Nanobody substitutions against a bacterial DUF4298 domain-containing protein

The binder covers a mostly helical surface of a bacterial DUF4298 domain-containing protein, where methionines and other aliphatic and aromatic side chains lie among polar and charged ones. All structures and effects on binding described here are computed, not measured.

Target sequence: MSDIDALKKEKQELIDKMLEMQKQFIDYEHSHGISGKDYWASTEGLLVDYRQEYMDMANRVVDLAHQIVGSTR

Starting nanobody: QVQLQESGGGLVQAGGSLRLSCAASGFAISLFGMGWYRQAPGKEREFVAAINLRGETIYADSVKGRFTISRDNAKNTVYLQMNSLKPEDTAVYYCAAGLGGFLILVFYWGQGTQVTVSS

Here is the predicted structure of the unmutated complex.
């Protein structure tokens, strides 16, 4: 497996995890609804951890995309 | 630095149309759900429309059939086409980047653009 193939595999795995996380939030919406105020504007609790995890994955996907392009040129 | 910048708001007569744009910088919109919320004076901010990573859309019942959300990942921009506008559509419209069908987890908000619909 080439180094570029490994980078592409890691990038795709991260994208798949990000899509699954979005599905989990859709399921959460169905189970708990959207009630009253915008509770996701909260900067506390479990939702803060989800924000950070998603952002870390998004940043890694961008880094991998740059590495893949740099390696092919 | 992350920014969402809305544009295209303004004053329009009832029955008219406007197209809002939301240009993103500092992140790739292709990795997020994108959407629009609005807030009228004295009211809570409310969901308008969202489009997820796969291009699937959801709309508030009050705007279905009149508003269309779209995204252009190459331009890093999200659009809201608003047709058949009504006075009750008057609000500040905010672009949002987040997760969920209703974008219940929002990472970034825009600064807002005013839409005013006169009778």
């Amino acid at each position: 497996m080439s180094d570029i193939d490994a980078l592409k595999k890691e990038k795709q795995e991260l994208i798949d995890k990000m899509l699954e996380m979005q599905k989990q939030f859709i399921d959460y919406e169905h189970s708990h609804g959207i009630s009253g105020k915008d509770y996701w504007a909260s900067t506390e609790g479990l939702l803060v951890d989800y924000r950070q995890e998603y952002m870390d994955m998004a940043n890694r996907v961008v880094d991998l995309a740059h590495q893949i392009v740099g390696s092919t040129r | 630095q992350v920014q969402l910048q809305e544009s295209g708001g303004g004053l329009v007569q009832a029955g008219g149309s406007l197209r809002l744009s939301c240009a993103a910088s500092g992140f790739a919109i292709s990795l997020f759900g994108m959407g629009w919320y609005r807030q009228a004076p004295g009211k809570e901010r409310e969901f308008v429309a969202a489009i997820n990573l796969r291009g699937e859309t959801i709309y508030a019942d009050s705007v279905k059939g009149r508003f269309t959300i779209s995204r252009d990942n190459a331009k890093n921009t999200v659009y809201l086409q608003m047709n058949s506008l009504k006075p009750e559509d008057t609000a500040v419209y905010y672009c949002a980047a987040g997760l969920g069908g209703f974008l219940i987890l929002v990472f970034y908000w825009g600064q807002g653009t005013q839409v005013t619909v006169s009778s």

Residues are numbered sequentially along each chain, not by an antibody scheme. Each round alters the baseline, the best binder so far, within its binding loops CDR1, CDR2 and CDR3.

Round 1. Lysine in place of Leu53 (CDR2) and isoleucine in place of Gly101 (CDR3) on the binder: predicted binding is down against the baseline. One adds a positive charge and the other puts a branched side chain at a flexible position. Neither design can be placed reliably on the target, so contacts cannot explain the drop. The starting design stays.

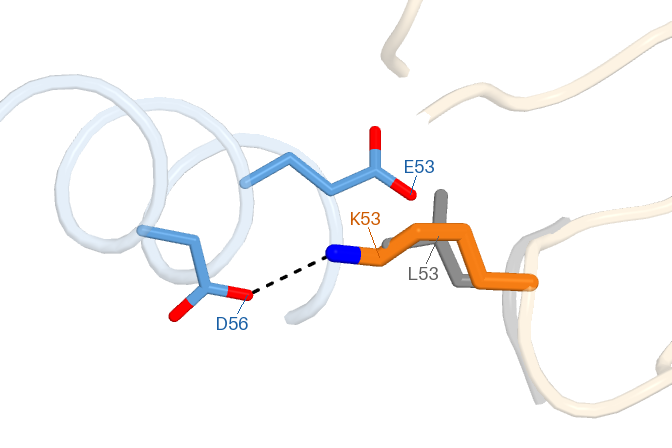
Lysine in place of Leu53 near target Glu53 and Asp56, with the old binder laid onto the new pose (old side chain gray, new one orange, target residues blue). In every panel, a dashed line is a polar contact in that particular model; the description keeps to bonds found in a majority of the models.

Round 2. With glutamate in place of Leu31 and glycine in place of Phe32, the binder is predicted to bind less readily. CDR1 gives up adjacent hydrophobic side chains, which may be the cost, but the binding geometry is too uncertain to tell. Neither substitution is kept.

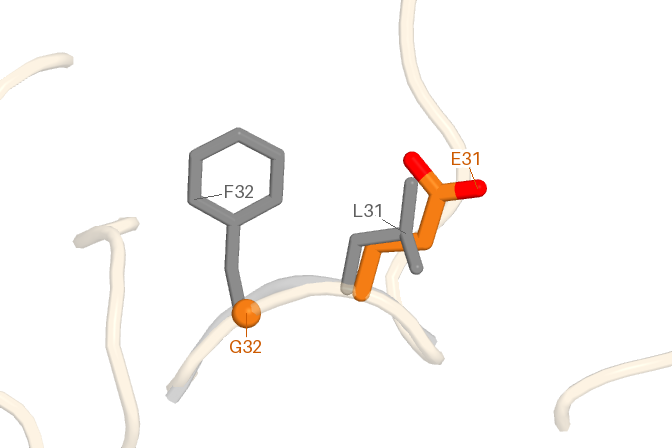
Glutamate in place of Leu31 and glycine in place of Phe32, with the old binder laid onto the new pose and no target residue close enough to draw.

Round 3. If the binder takes methionine in place of Val106 in CDR3, its complex is expected to form more readily. A credible pose now appears, with Met106 just grazing target Trp40 and Arg51. The longer, flexible side chain may help the loop settle, though such light contact does not explain the gain by itself. Met106 enters the baseline.

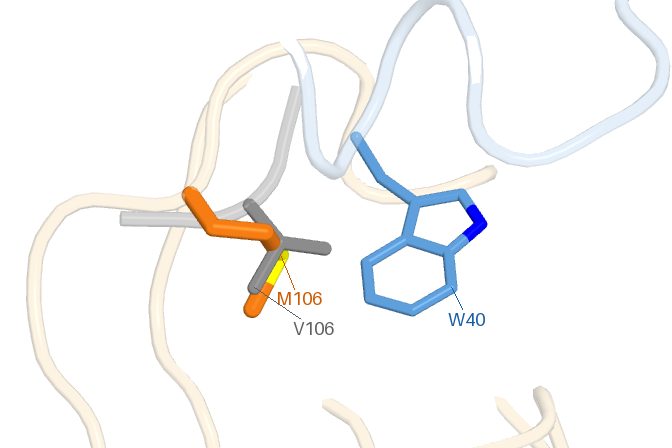
Methionine in place of Val106, beside target Trp40.

Round 4. The substitution is serine in place of Gly101, and the prediction is weaker binding. In the baseline, this CDR3 glycine hydrogen-bonds through its backbone to target Glu29; the variant has no dependable pose. Serine has the same backbone groups, so the likely problem is crowding or a loop shape that suits glycine. Gly101 stays.

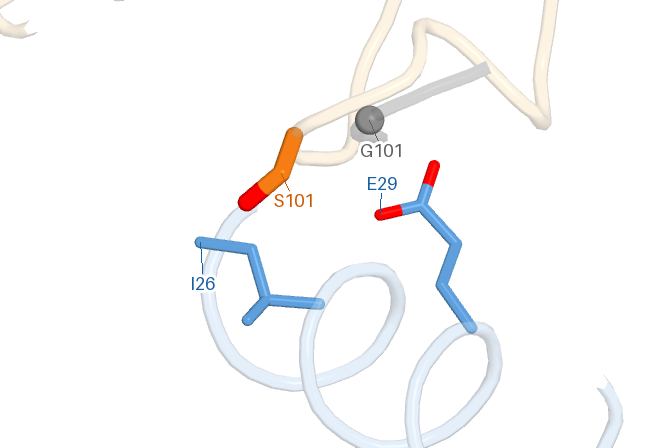
Serine in place of Gly101, with target Ile26 and Glu29.

Round 5. Arginine in place of Asn52 and aspartate in place of Leu99: predicted binding is far down. Baseline Asn52 in CDR2 rests against target Ile26, while Leu99 in CDR3 sits among target Met21, Gln22, Phe25 and Tyr54. The variant's placement is uncertain. Burying a carboxylate in that largely nonpolar pocket is probably costly, although the arginine may contribute. Both are dropped.

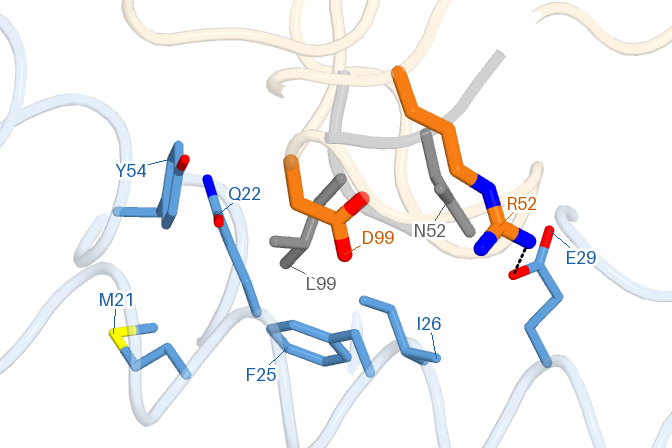
Aspartate in place of Leu99 and arginine in place of Asn52, with target Met21, Gln22, Phe25, Ile26, Glu29 and Tyr54.

Round 6. Given asparagine in place of Met106, the binder is expected to bind far less readily. The methionine only brushes target Trp40 and Arg51, yet with a polar amide here the complex loses its clear arrangement. This suggests that the position needs hydrophobic character more than its sparse contacts imply. The baseline keeps Met106.

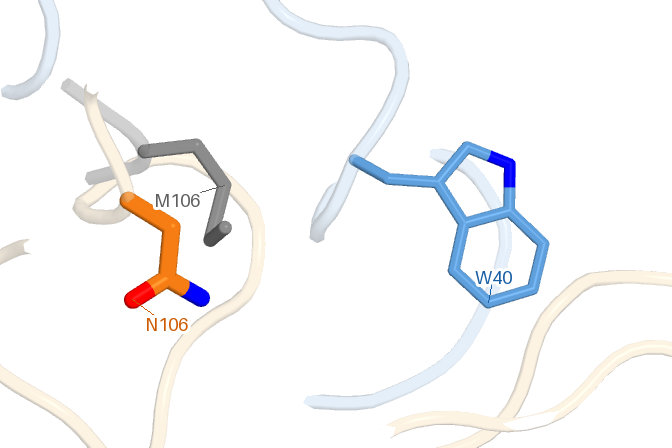
Asparagine in place of Met106, beside target Trp40.

Round 7. If the binder carries serine in place of Phe32 and isoleucine in place of Leu103, the modelled complex forms far less readily. Phe32 lies against target Tyr54 and Ala58, whereas Leu103 in CDR3 only skims target Glu29 and Trp40. No reliable pose remains. Losing the aromatic ring seems the likelier cause, but this round cannot separate the two. Neither carries forward.

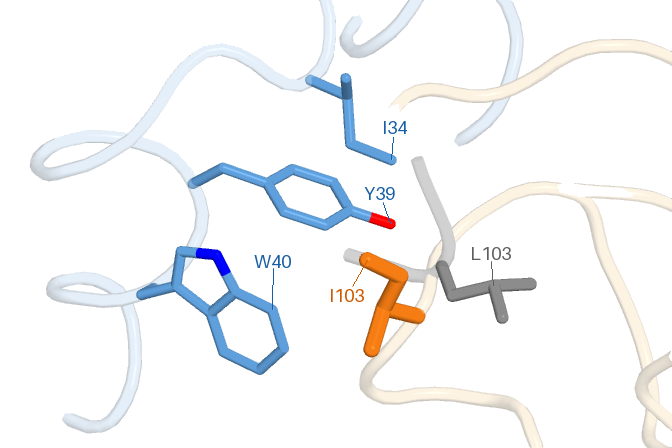
Isoleucine in place of Leu103, with target Ile34, Tyr39 and Trp40.

Round 8. The substitution is asparagine in place of Phe32, and computed binding is greatly weakened. This time the CDR1 change stands alone, and it is enough to leave the pose unresolved. A small amide presumably cannot cover target Tyr54 and Ala58 as the broad, nonpolar phenyl ring does. Phe32 stays.

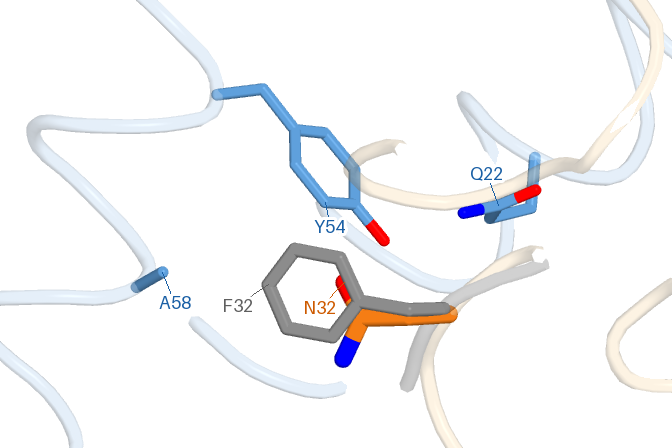
Asparagine in place of Phe32, laid onto the earlier design's pose, with target Gln22, Tyr54 and Ala58.

Round 9. Leucine in place of Phe102 and arginine in place of Ile104, both in CDR3: predicted binding falls sharply. Phe102 contacts target Ile34 and hydrogen-bonds through its backbone to target Glu29. Ile104 nestles against target Phe25, Glu29 and Tyr39, with a backbone-to-backbone hydrogen bond to target Trp40. The variant cannot be positioned with confidence. Arginine may fit that partly aromatic site poorly despite the nearby glutamate, and the lost ring may also matter. Both are discarded.

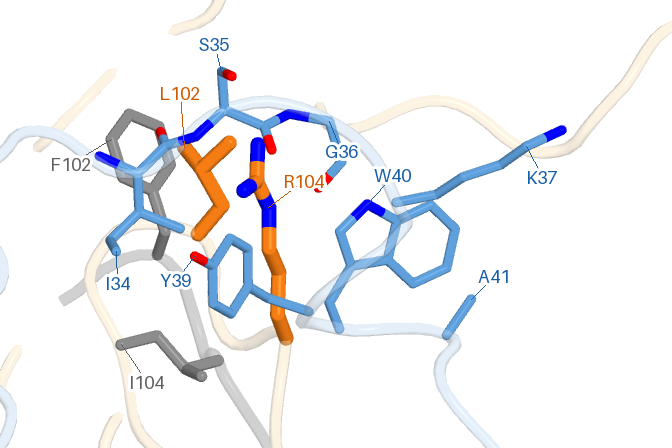
Arginine in place of Ile104 and leucine in place of Phe102, laid onto the earlier design's pose, with target residues including Ile34, Tyr39 and Trp40.

Round 10. With valine in place of Leu53 and leucine in place of Phe107, the binder is predicted to bind more readily. Binder position 53 still touches target Gln22, and position 107 in CDR3 still meets target Arg51, Tyr54 and Met55. Since the partners are unchanged, a smaller hydrophobic side chain may simply fit better at one site or both. The pair joins the baseline.

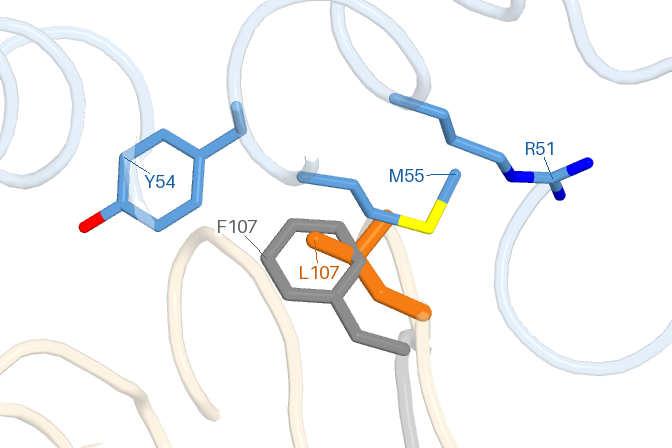
Leucine in place of Phe107, with target Arg51, Tyr54 and Met55.

Round 11. If the binder takes aspartate in place of Asn52 and serine in place of Gly98, its complex is expected to form much less readily. Asn52 leans on target Ile26, and the backbone of Gly98 in CDR3 hydrogen-bonds to target Gln22; the variant's contacts cannot be trusted. A charge beside the isoleucine or a side chain at the glycine could each be responsible. The baseline stands.

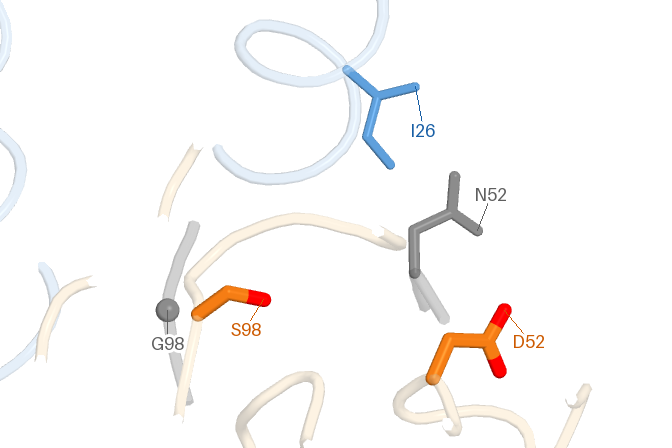
Aspartate in place of Asn52 and serine in place of Gly98, with target Ile26.

Round 12. The substitutions are threonine in place of Leu31 and valine in place of Leu99, and the prediction is much weaker binding. Leu31 covers target Ile15, Met18 and Leu19 while its backbone hydrogen-bonds to target Gln22 and Tyr54, which also line the pocket holding binder Leu99. The variant has no settled pose. Both replacements are shorter and branch next to the backbone, so they may underfill these sites. Both leucines stay.

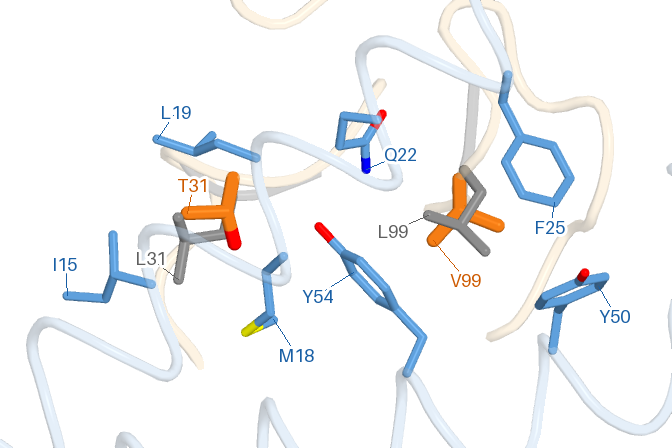
Valine in place of Leu99 and threonine in place of Leu31, laid onto the earlier design's pose, with target residues including Ile15, Met18, Leu19, Phe25 and Tyr54.

Round 13. Glutamine in place of Tyr108 at the end of CDR3: modelled binding is far down. The tyrosine lies against target Met55, and without it the binder's position becomes doubtful. Aromatic rings pair well with methionine's polarizable sulfur, an interaction that a flexible amide probably cannot replace. Tyr108 is retained.

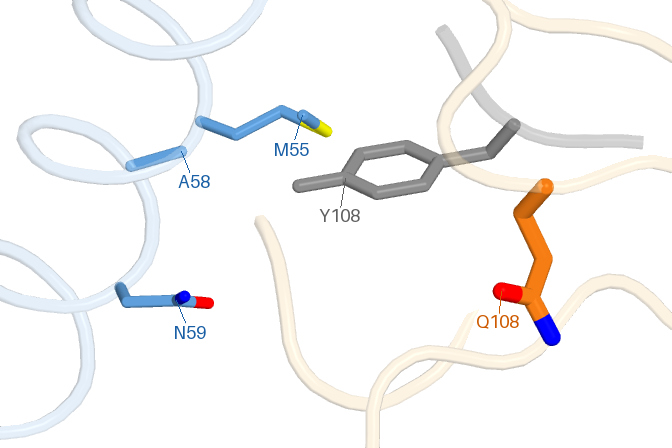
Glutamine in place of Tyr108, laid onto the earlier design's pose, with target Met55, Ala58 and Asn59.

Round 14. Given tryptophan in place of Leu99 and valine in place of Gly100, the binder is expected to bind far less readily. In the baseline, Leu99 occupies the pocket by target Phe25 and Tyr54, and the Gly100 backbone hydrogen-bonds to target Gln22. The variant yields no convincing arrangement. The indole may overfill the pocket, or valine may distort this glycine-rich stretch of CDR3. Neither is kept.

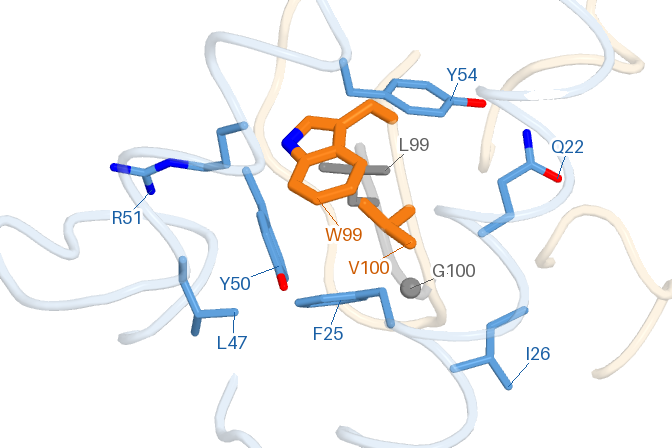
Tryptophan in place of Leu99 and valine in place of Gly100, with target residues including Gln22, Phe25, Ile26 and Tyr54.

Round 15. If the binder carries valine in place of Met106 and isoleucine in place of Leu107, its complex is predicted to form more readily. Val106, the starting residue, keeps the methionine's contact with target Trp40 and adds a backbone hydrogen bond to target Arg51. Ile107 meets target Arg51, Tyr54 and Met55, as the leucine does. Adjacent beta-branched residues may favor an extended backbone that presents the new bond. Because methionine outranks valine in round 3, the preference at 106 may depend on its neighbor, or Ile107 may supply the gain. Both carry forward.

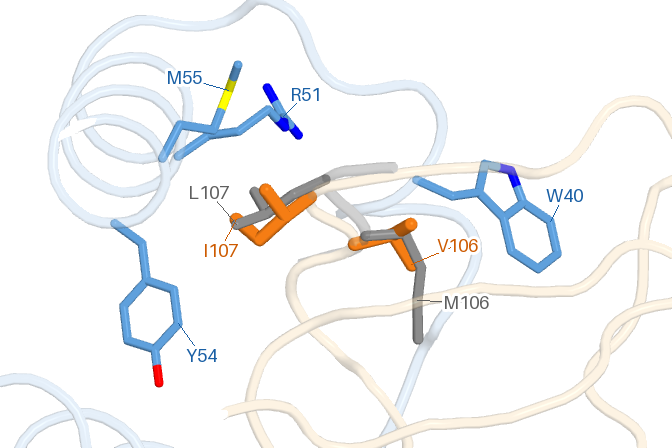
Isoleucine in place of Leu107 and valine in place of Met106, with target Trp40, Arg51, Tyr54 and Met55.

Round 16. The substitutions are methionine in place of Asn52 and methionine in place of Leu99, and computed binding is greatly weakened. Met52 still touches target Ile26, and Met99 still reaches target Met21, Gln22, Phe25 and Tyr54. However, binder Gly100 loses its backbone hydrogen bond to target Gln22. A shift in the loop may therefore be costly even when the side chains keep their partners. Both are dropped.

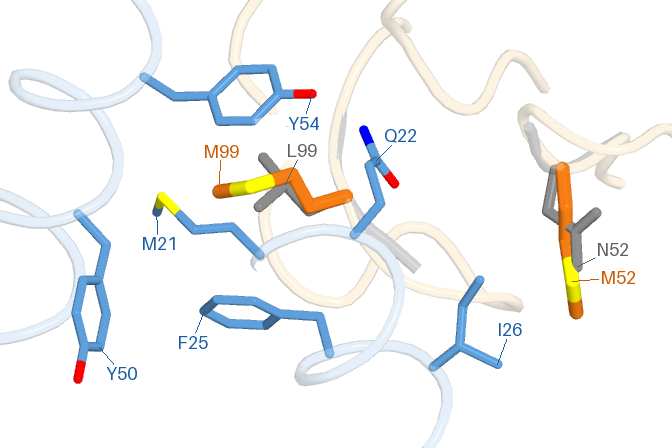
Methionines in place of Leu99 and Asn52, with target Met21, Gln22, Phe25, Ile26, Tyr50 and Tyr54.

Round 17. Methionine in place of Phe32 and histidine in place of Leu103: predicted binding is down. Met32 keeps contact with target Tyr54 but loses target Ala58. Where Leu103 only grazes target Glu29, His103 lies against target Ile34 and Gly36 and hydrogen-bonds to their backbones. These added contacts bring no net gain, perhaps because the missing ring at binder position 32 outweighs them. The baseline stands.

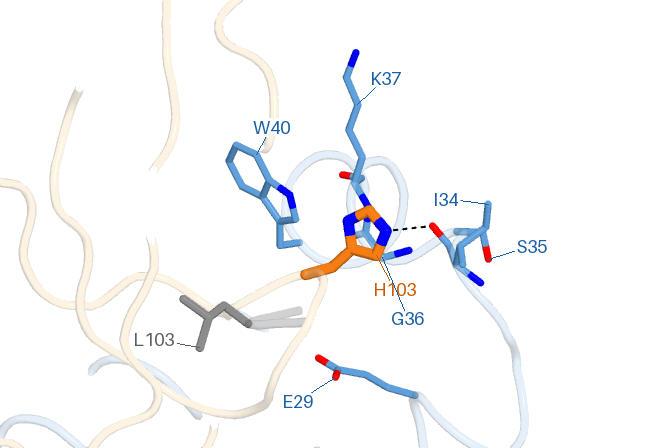
Histidine in place of Leu103, with target residues including Glu29, Ile34 and Gly36.

Round 18. With tyrosine in place of Phe27 and glutamate in place of Gly100, the binder is predicted to bind far less readily. Phe27 in CDR1 makes only glancing contact with target Val62, while the Gly100 backbone hydrogen-bonds to target Gln22. The variant's pose is uncertain. A charged side chain at the close-lying glycine is the likelier problem, though it is not tested alone. Neither is kept.

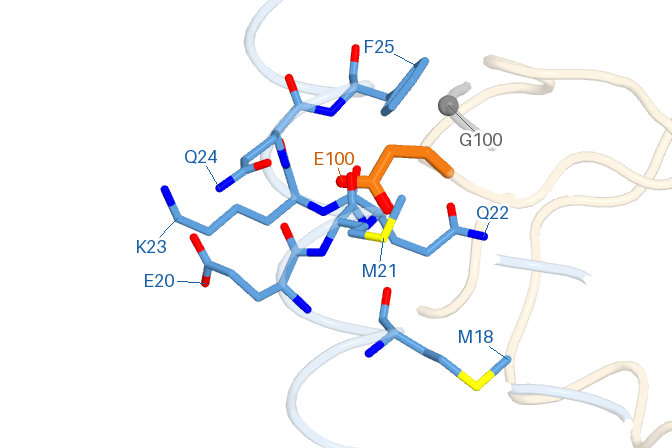
Glutamate in place of Gly100, laid onto the earlier design's pose, with target residues including Met21, Gln22 and Phe25.

The best design overall comes from round 15: QVQLQESGGGLVQAGGSLRLSCAASGFAISLFGMGWYRQAPGKEREFVAAINVRGETIYADSVKGRFTISRDNAKNTVYLQMNSLKPEDTAVYYCAAGLGGFLILVIYWGQGTQVTVSS

It differs from the start only by valine in place of Leu53 and isoleucine in place of Phe107, since position 106 returns to valine. Its predicted binding is far better than the start's, and confidence in the modelled interface is moderate.

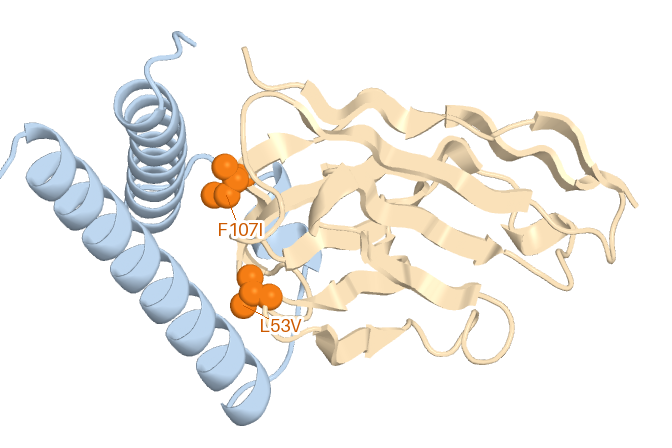
The whole final complex, with the target pale blue, the binder pale orange and the side chains that differ from the start as orange spheres.

The predictions favor a binder that covers this target's helices with well-sized hydrophobic side chains. Single substitutions support aromatic rings at binder position 32, against target Tyr54 and Ala58, and at position 108, against target Met55. They also support a nonpolar residue at position 106 beside target Trp40, which the binder's framework Tyr37, Arg45 and Trp109 also contact. Paired substitutions suggest, less firmly, keeping binder Leu31, Asn52, Leu99, Phe102 and Ile104, with compact aliphatic residues at 53 and 107.

The target's polar Gln22, Glu29 and Arg51 take their hydrogen bonds from the binder's backbone, and the predictions favor leaving binder Gly98, Gly100 and Gly101 intact, although only Gly101 is tested alone. The changes to avoid are side chains on those glycines, small or polar replacements for the rings at 32 and 108, charge or polarity at the hydrophobic contacts, and probably any change of size or shape at binder Leu99.